# Nanobody substitutions against a DUF2188 domain-containing protein

The target is a DUF2188 domain-containing protein from Actinomycetes.

Target sequence: MHNNTPNSPAIPGWRLIVSDTGRYWAIRNRAFPRVALRAGVEPAVDADTFEEVQVAVAEQEDKARSAVAAAEKTEPVS

Starting nanobody, numbered sequentially along the chain: EVQLLESGGGEVQPGGSLRLSCAASGFTFSDSYMSWYRQAPGKQREWVSTIGTAGITLYAESVKGRFTISRDNAKNTLYLQMSSLRAEDTAVYYCAKVKVVRRESGSRVPLADYWGQGTLVTVKP

Predicted structure:
């Protein structure tokens, strides 16, 4: 049911992969909205450390939030 | 010309609270990622927390649940609300302007390119 004893770090909503050389990859579980993808967000990010990959993930989520907000203000009435 | 001025440090008992502020000038604050770092005596500077332009936040595991980063873009001010303070939180706390750069490996990584002078937080043993 649950992992009651976390043995590794986690990034909610992203799958974390640590390579055999210790490099960190994070891959988003769900696709970004189309408007965010057009703004250039990356659904897979990587970095040398866990802290750096967390920042990379946060950057993508932050960009996606900004892009969705901007599209909602300018979206035409259909 | 980028200036970051921290304030709000002081002495506090274990379990106490403090709110740090960082007044920013010389850049478009609302377009910048902002971070807090800290440096305890005799130790290397360590990352504490980051806040993005749309309000996404990140915390070091050691402070998660106790510290809250926030920003007020109208006042060009970054905040760190610290609660449940412990002796190991004693450090000089620094405000930092962060940009995301690419390493040769292609990964996007944070780079703190401007720092404040710091504000001392002392949690009495």
């Amino acid at each position: 049911m649950h992992n009651n004893t976390p043995n590794s770090p986690a990034i909610p909503g992203w799958r974390l992969i640590v390579s055999d050389t210790g490099r960190y990859w994070a891959i988003r579980n769900r696709a970004f909205p189309r408007v965010a993808l057009r703004a250039g967000v990356e659904p897979a990010v990587d970095a040398d450390t866990f802290e750096e990959v967390q920042v990379a993930v946060a950057e993508q989520e932050d960009k996606a939030r900004s892009a969705v907000a901007a599209a909602e203000k300018t979206e035409p009435v259909s | 010309e980028v200036q970051l001025l921290e304030s709000g440090g002081g002495e506090v008992q274990p379990g106490g609270s403090l709110r740090l502020s960082c007044a920013a000038s010389g850049f478009t604050f609302s377009d910048s990622y902002m971070s807090w770092y800290r440096q305890a005596p005799g130790k290397q500077r360590e990352w504490v927390s980051t806040i993005g332009t749309a309000g996404i936040t990140l915390y070091a595991e050691s402070v998660k649940g106790r510290f809250t980063i926030s920003r007020d873009n109208a006042k060009n001010t970054l905040y760190l609300q610290m609660s449940s303070l412990r002796a190991e939180d004693t450090a000089v706390y620094y405000c930092a302007k962060v940009k995301v750069v690419r390493r040769e490996s292609g990964s996007r990584v944070p780079l703190a390119d401007y720092w404040g002078q710091g504000t001392l937080v002392t949690v009495k043993p």

All structures, and all verdicts on whether a substitution helps or harms binding, are computed rather than measured.

## CDR3 contacts

The first design makes R103H in the starting nanobody, our initial baseline, where R103 forms salt bridges with target D48 and E52. Predicted binding is much weaker. No reliable bound structure emerges, probably because a short, mostly neutral histidine cannot bridge the two carboxylates.

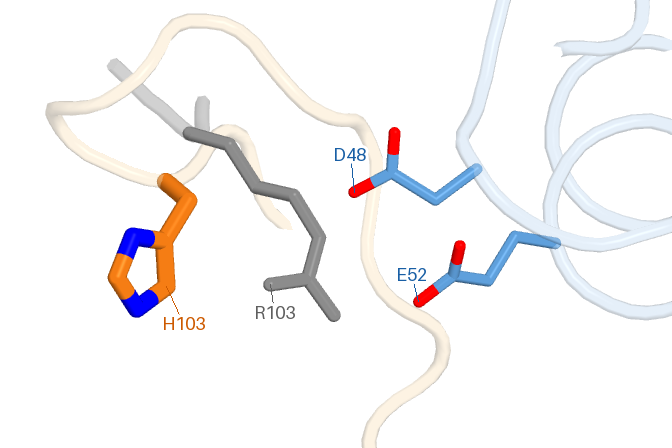
R103H beside target D48 and E52, with the old side chain gray, the new one orange and target residues blue. In every panel, a dashed line is a polar contact in that particular model; the text counts only contacts that most of the models share.

V100I enlarges a CDR3 valine that rests against target E59. The substitution is predicted to strengthen binding and joins the baseline. I100 keeps that contact and also reaches target V55, so its extra carbon plausibly buries more nonpolar surface.

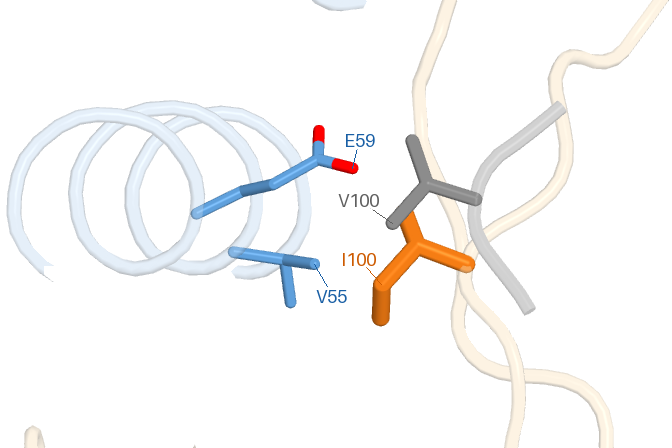
V100I with target V55 and E59.

## CDR2 along the target helix

A54I replaces an alanine that lies against target D62, R65 and S66 and hydrogen bonds to D62 and R65 through its backbone. This is predicted to weaken binding greatly. The nanobody's placement becomes uncertain; a side chain branching so near the backbone may disturb those hydrogen bonds.

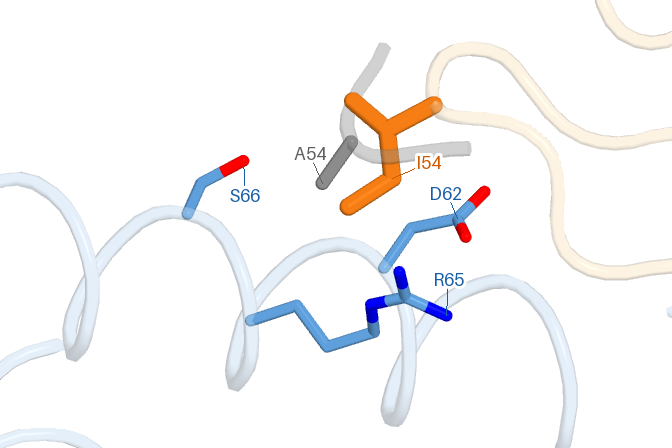
A54I with target D62, R65 and S66.

The next design pairs A54Q, at the same alanine, with I56K. Binder I56 sits against target A58, E61, D62 and R65, its backbone bonded to D62. Predicted binding is far weaker, with no dependable complex to inspect. Lysine may pack less well than isoleucine, but either substitution could be responsible.

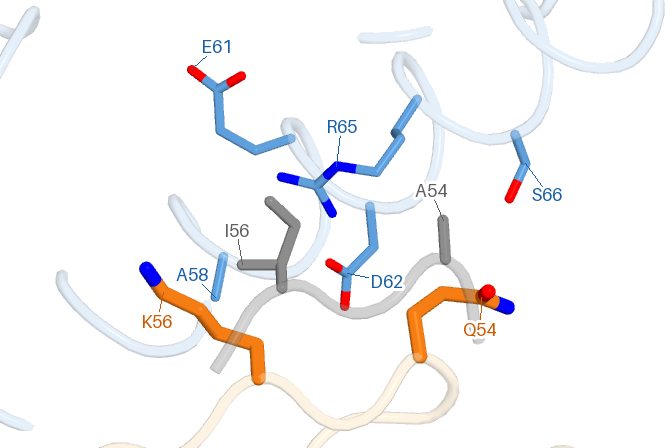
A54Q and I56K with target A58, E61, D62, R65 and S66.

G52D adds a side chain where the binder's glycine only grazes target D62. Binding is predicted to weaken sharply. The model finds no convincing fit, and repulsion between the new aspartate and D62 is a likely cause.

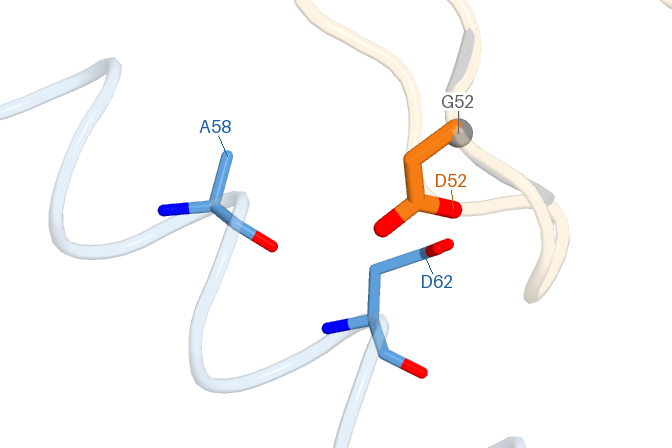
G52D laid onto the baseline pose, with target A58 and D62.

A54T and I100V come together, changing the alanine beside target D62, R65 and S66 and the isoleucine on target V55 and E59. The pair gives much weaker predicted binding and no trustworthy contacts. Valine undoes the earlier gain, while threonine, branched like isoleucine, may also strain the CDR2 backbone.

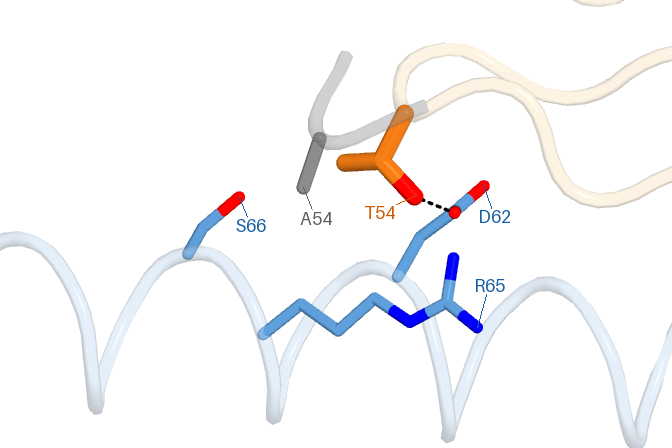
A54T with target D62, R65 and S66.

L58Y puts an aromatic ring in place of a leucine nestled against target Q54, V55 and A58. It is predicted to weaken binding severely. The binding mode is left unresolved, perhaps because tyrosine is too large for this stretch of the helix face.

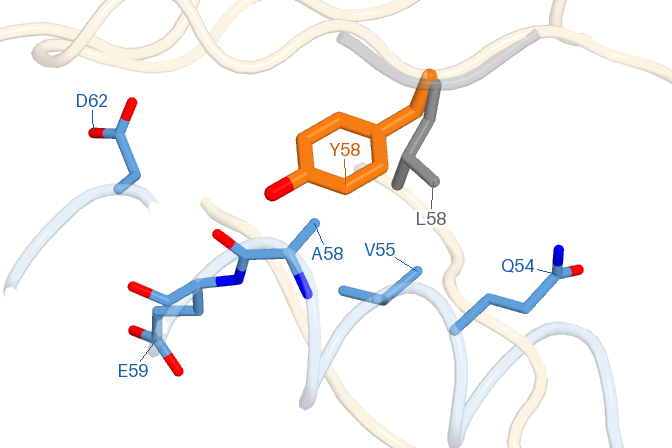
L58Y superimposed on the baseline pose, near target Q54, V55 and A58.

## Polar contacts in CDR2 and CDR3

T53N and R103Y alter both loops. T53 hydrogen bonds to target D62 and S66, while R103 pairs with target D48 and E52. Predicted binding is far weaker, and no clear interface forms in the model. Losing the salt bridges could be enough to explain this, so the effect of N53 is unknown.

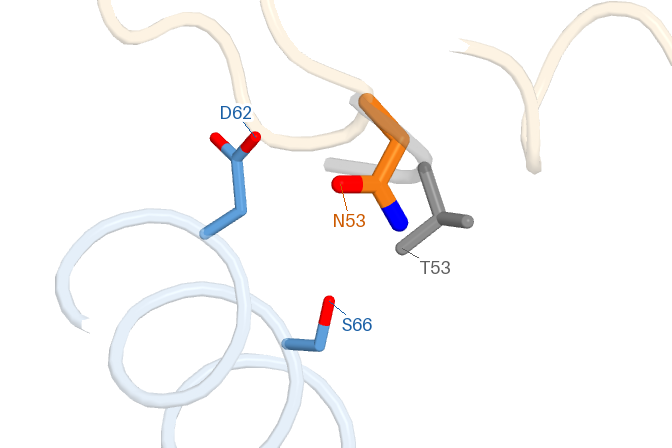
T53N with target D62 and S66.

R103E reverses the charge facing target D48 and E52. The reversal is predicted to weaken binding greatly. No credible complex results, as might be expected when a carboxylate replaces the positive partner of two acidic residues.

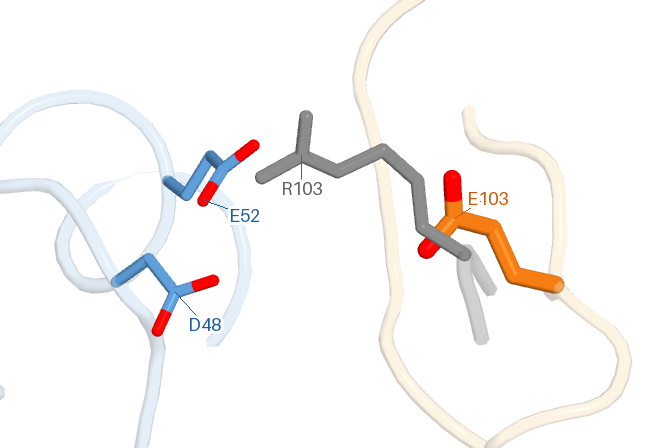
R103E with target D48 and E52.

L58T changes the leucine on target Q54, V55 and A58, and the accompanying S105E changes a serine that hydrogen bonds to target D48 and, through its backbone, R23. Together they make predicted binding much weaker and the docking uncertain. Reduced hydrophobic packing and repulsion from D48 are both plausible, and this design cannot separate them.

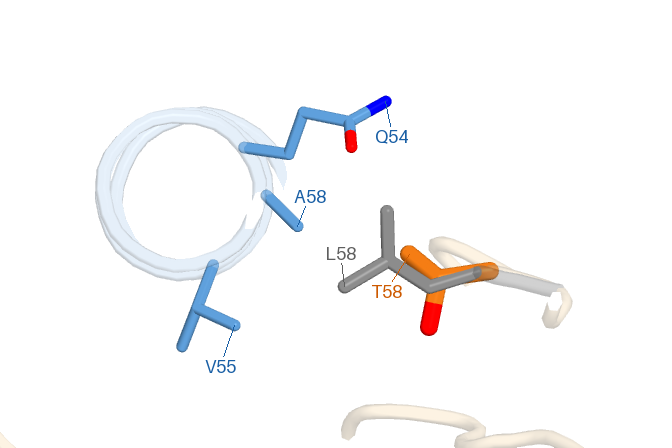
L58T laid onto the baseline pose, with target Q54, V55 and A58.

## Around target E59 and D62

I56E exchanges the isoleucine covering target A58, E61, D62 and R65 for glutamate. Predicted binding is far weaker than for the baseline, which still carries only V100I. New contacts cannot be assigned reliably, but the substitution probably trades useful packing for a negative charge beside two target acids.

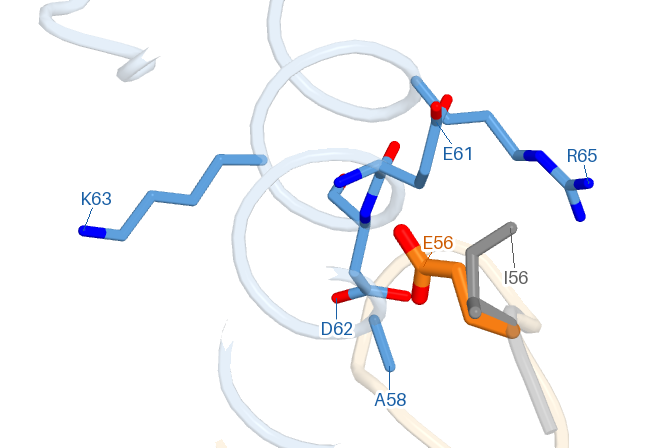
I56E overlaid on the baseline pose, with target A58, E61, D62, K63 and R65.

A54D revisits the alanine whose backbone bonds to target D62 and R65. It is predicted to weaken binding drastically, leaving no settled arrangement. Although R65 offers a positive partner nearby, repulsion from D62 may dominate.

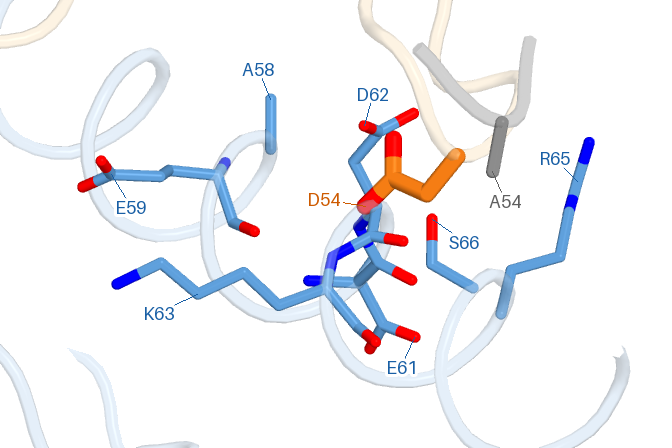
A54D laid onto the baseline pose, among target residues including D62, R65 and S66.

In CDR1, Y33D replaces a tyrosine that leans on target E59 and D62. The design has much weaker predicted binding. The model cannot place it with assurance, likely because the ring's packing is lost and another acid faces the acidic helix.

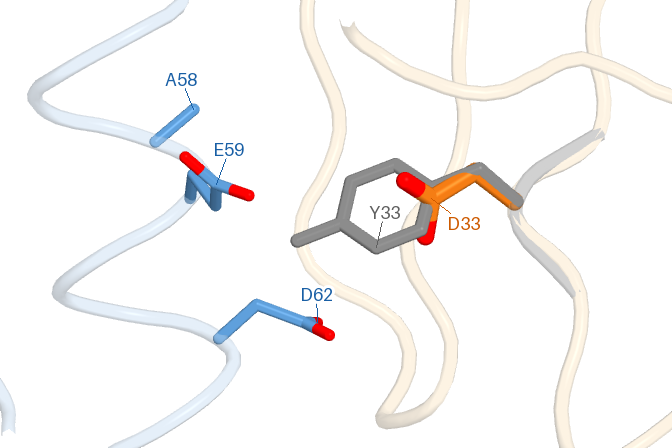
Y33D superimposed on the baseline pose, with target A58, E59 and D62.

G52F introduces a ring at the glycine that just brushes target D62. Predicted binding is stronger, and this design becomes the baseline. F52 lies across target A58, E59 and D62, while binder Y33 loses its contact with D62. The uncharged ring seems to fill space that glycine leaves empty, which suggests that aspartate's problem here is charge rather than size.

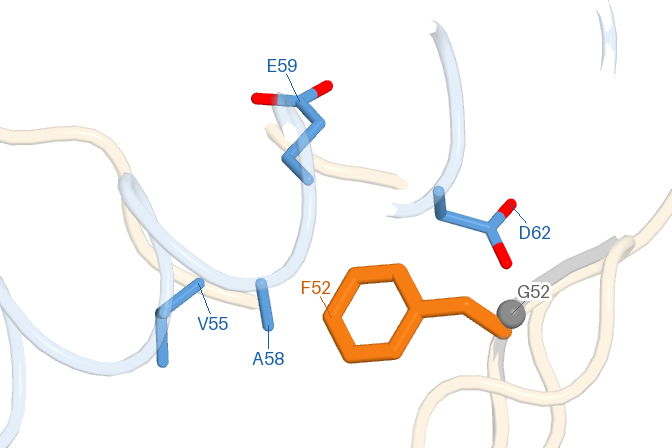
G52F with target V55, A58, E59 and D62.

## The arginines facing target E42

G55Y is combined with R102P. The G55 backbone hydrogen bonds to target D62, and R102 forms a salt bridge with target E42. The combination is predicted to weaken binding. Y55 retains the backbone bond, whereas P102 makes no lasting contact. The missing salt bridge is a reasonable explanation, though neither substitution is tested alone.

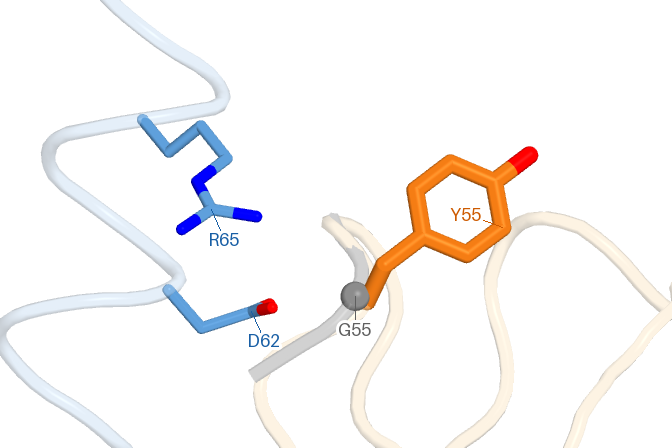
G55Y with target D62 and R65.

R108Q removes the charge from a binder residue that bridges target E42 and E59. Predicted binding is weaker. Q108 only skims target E52, V55 and E59. Binder Y33 gains a hydrogen bond and packing with E59, but these apparently do not make up for the salt bridges.

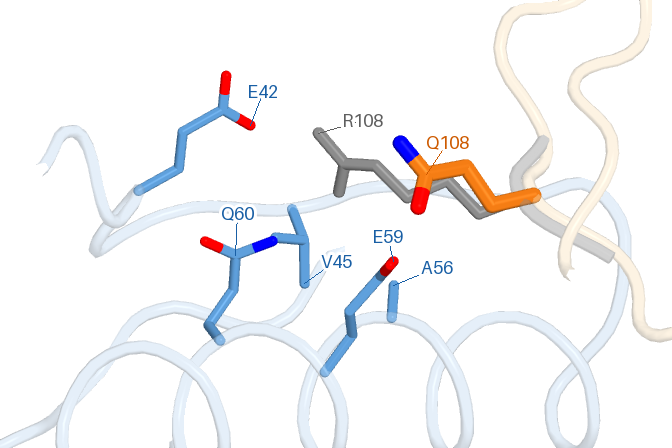
R108Q with target E42, V45, A56, E59 and Q60.

## CDR2 side chains on the helix face

A54Y and L58V are made together. In this baseline, A54 touches target R65 and bonds through its backbone to D62 and R65, while L58 meets target Q54, V55 and A58. The pair is predicted to strengthen binding, and both substitutions are carried forward.

Y54 preserves the backbone bonds and extends along target R65, S66 and A69, and V58 keeps the leucine's partners. In the framework, binder W47 gains packing with target E51 and V55, and binder E61 with target F50. A flat ring may suit the helix surface, and the shorter valine may let the framework approach, but neither can be credited separately.

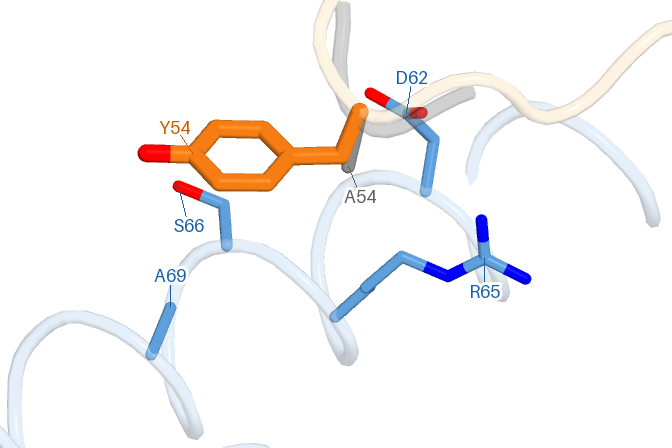
A54Y with target D62, R65, S66 and A69.

F52H and T53K change the ring lying on target A58, E59 and D62 and the threonine hydrogen bonded to D62. Predicted binding is far weaker, with no well-defined complex. Histidine may pack less favorably, or lysine, despite its complementary charge, may fail to reproduce threonine's short hydrogen bond.

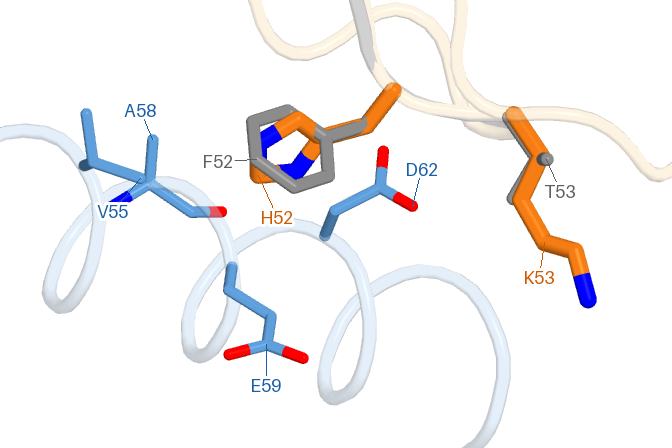
F52H and T53K laid onto the baseline pose, with target V55, A58, E59 and D62.

## The whole interface

The best design carries G52F, A54Y, L58V and V100I, and its predicted binding is much stronger than that of the starting nanobody.

Its sequence: EVQLLESGGGEVQPGGSLRLSCAASGFTFSDSYMSWYRQAPGKQREWVSTIFTYGITVYAESVKGRFTISRDNAKNTLYLQMSSLRAEDTAVYYCAKVKIVRRESGSRVPLADYWGQGTLVTVKP

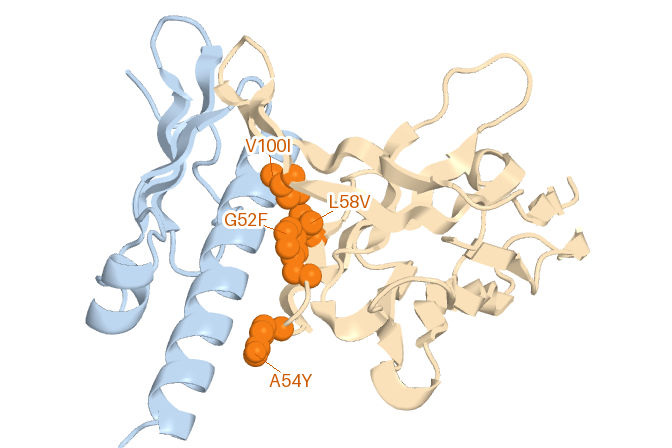
The final complex, with the target pale blue, the binder pale orange and side chains that differ from the start as orange spheres.

The predictions favor a binder that covers the target helix with uncharged side chains. That means aromatic F52 over target A58, E59 and D62, aliphatic I56 alongside it, and I100 against target E59. Y54 and V58 are favored as a pair. The CDR2 backbone from positions 53 to 56 and the T53 hydroxyl hydrogen bond to target D62, an arrangement worth preserving.

In CDR3, the predictions favor arginine: R103 for target D48 and E52, R108 for target E42 and E59, and, less certainly, R102 for target E42. They argue against removing these charges, against isoleucine and possibly threonine at binder position 54, and against tyrosine at 58. Most consistently, they disfavor acidic side chains at binder positions 33, 52, 54, 56 and 103, each of which faces acidic residues on the target.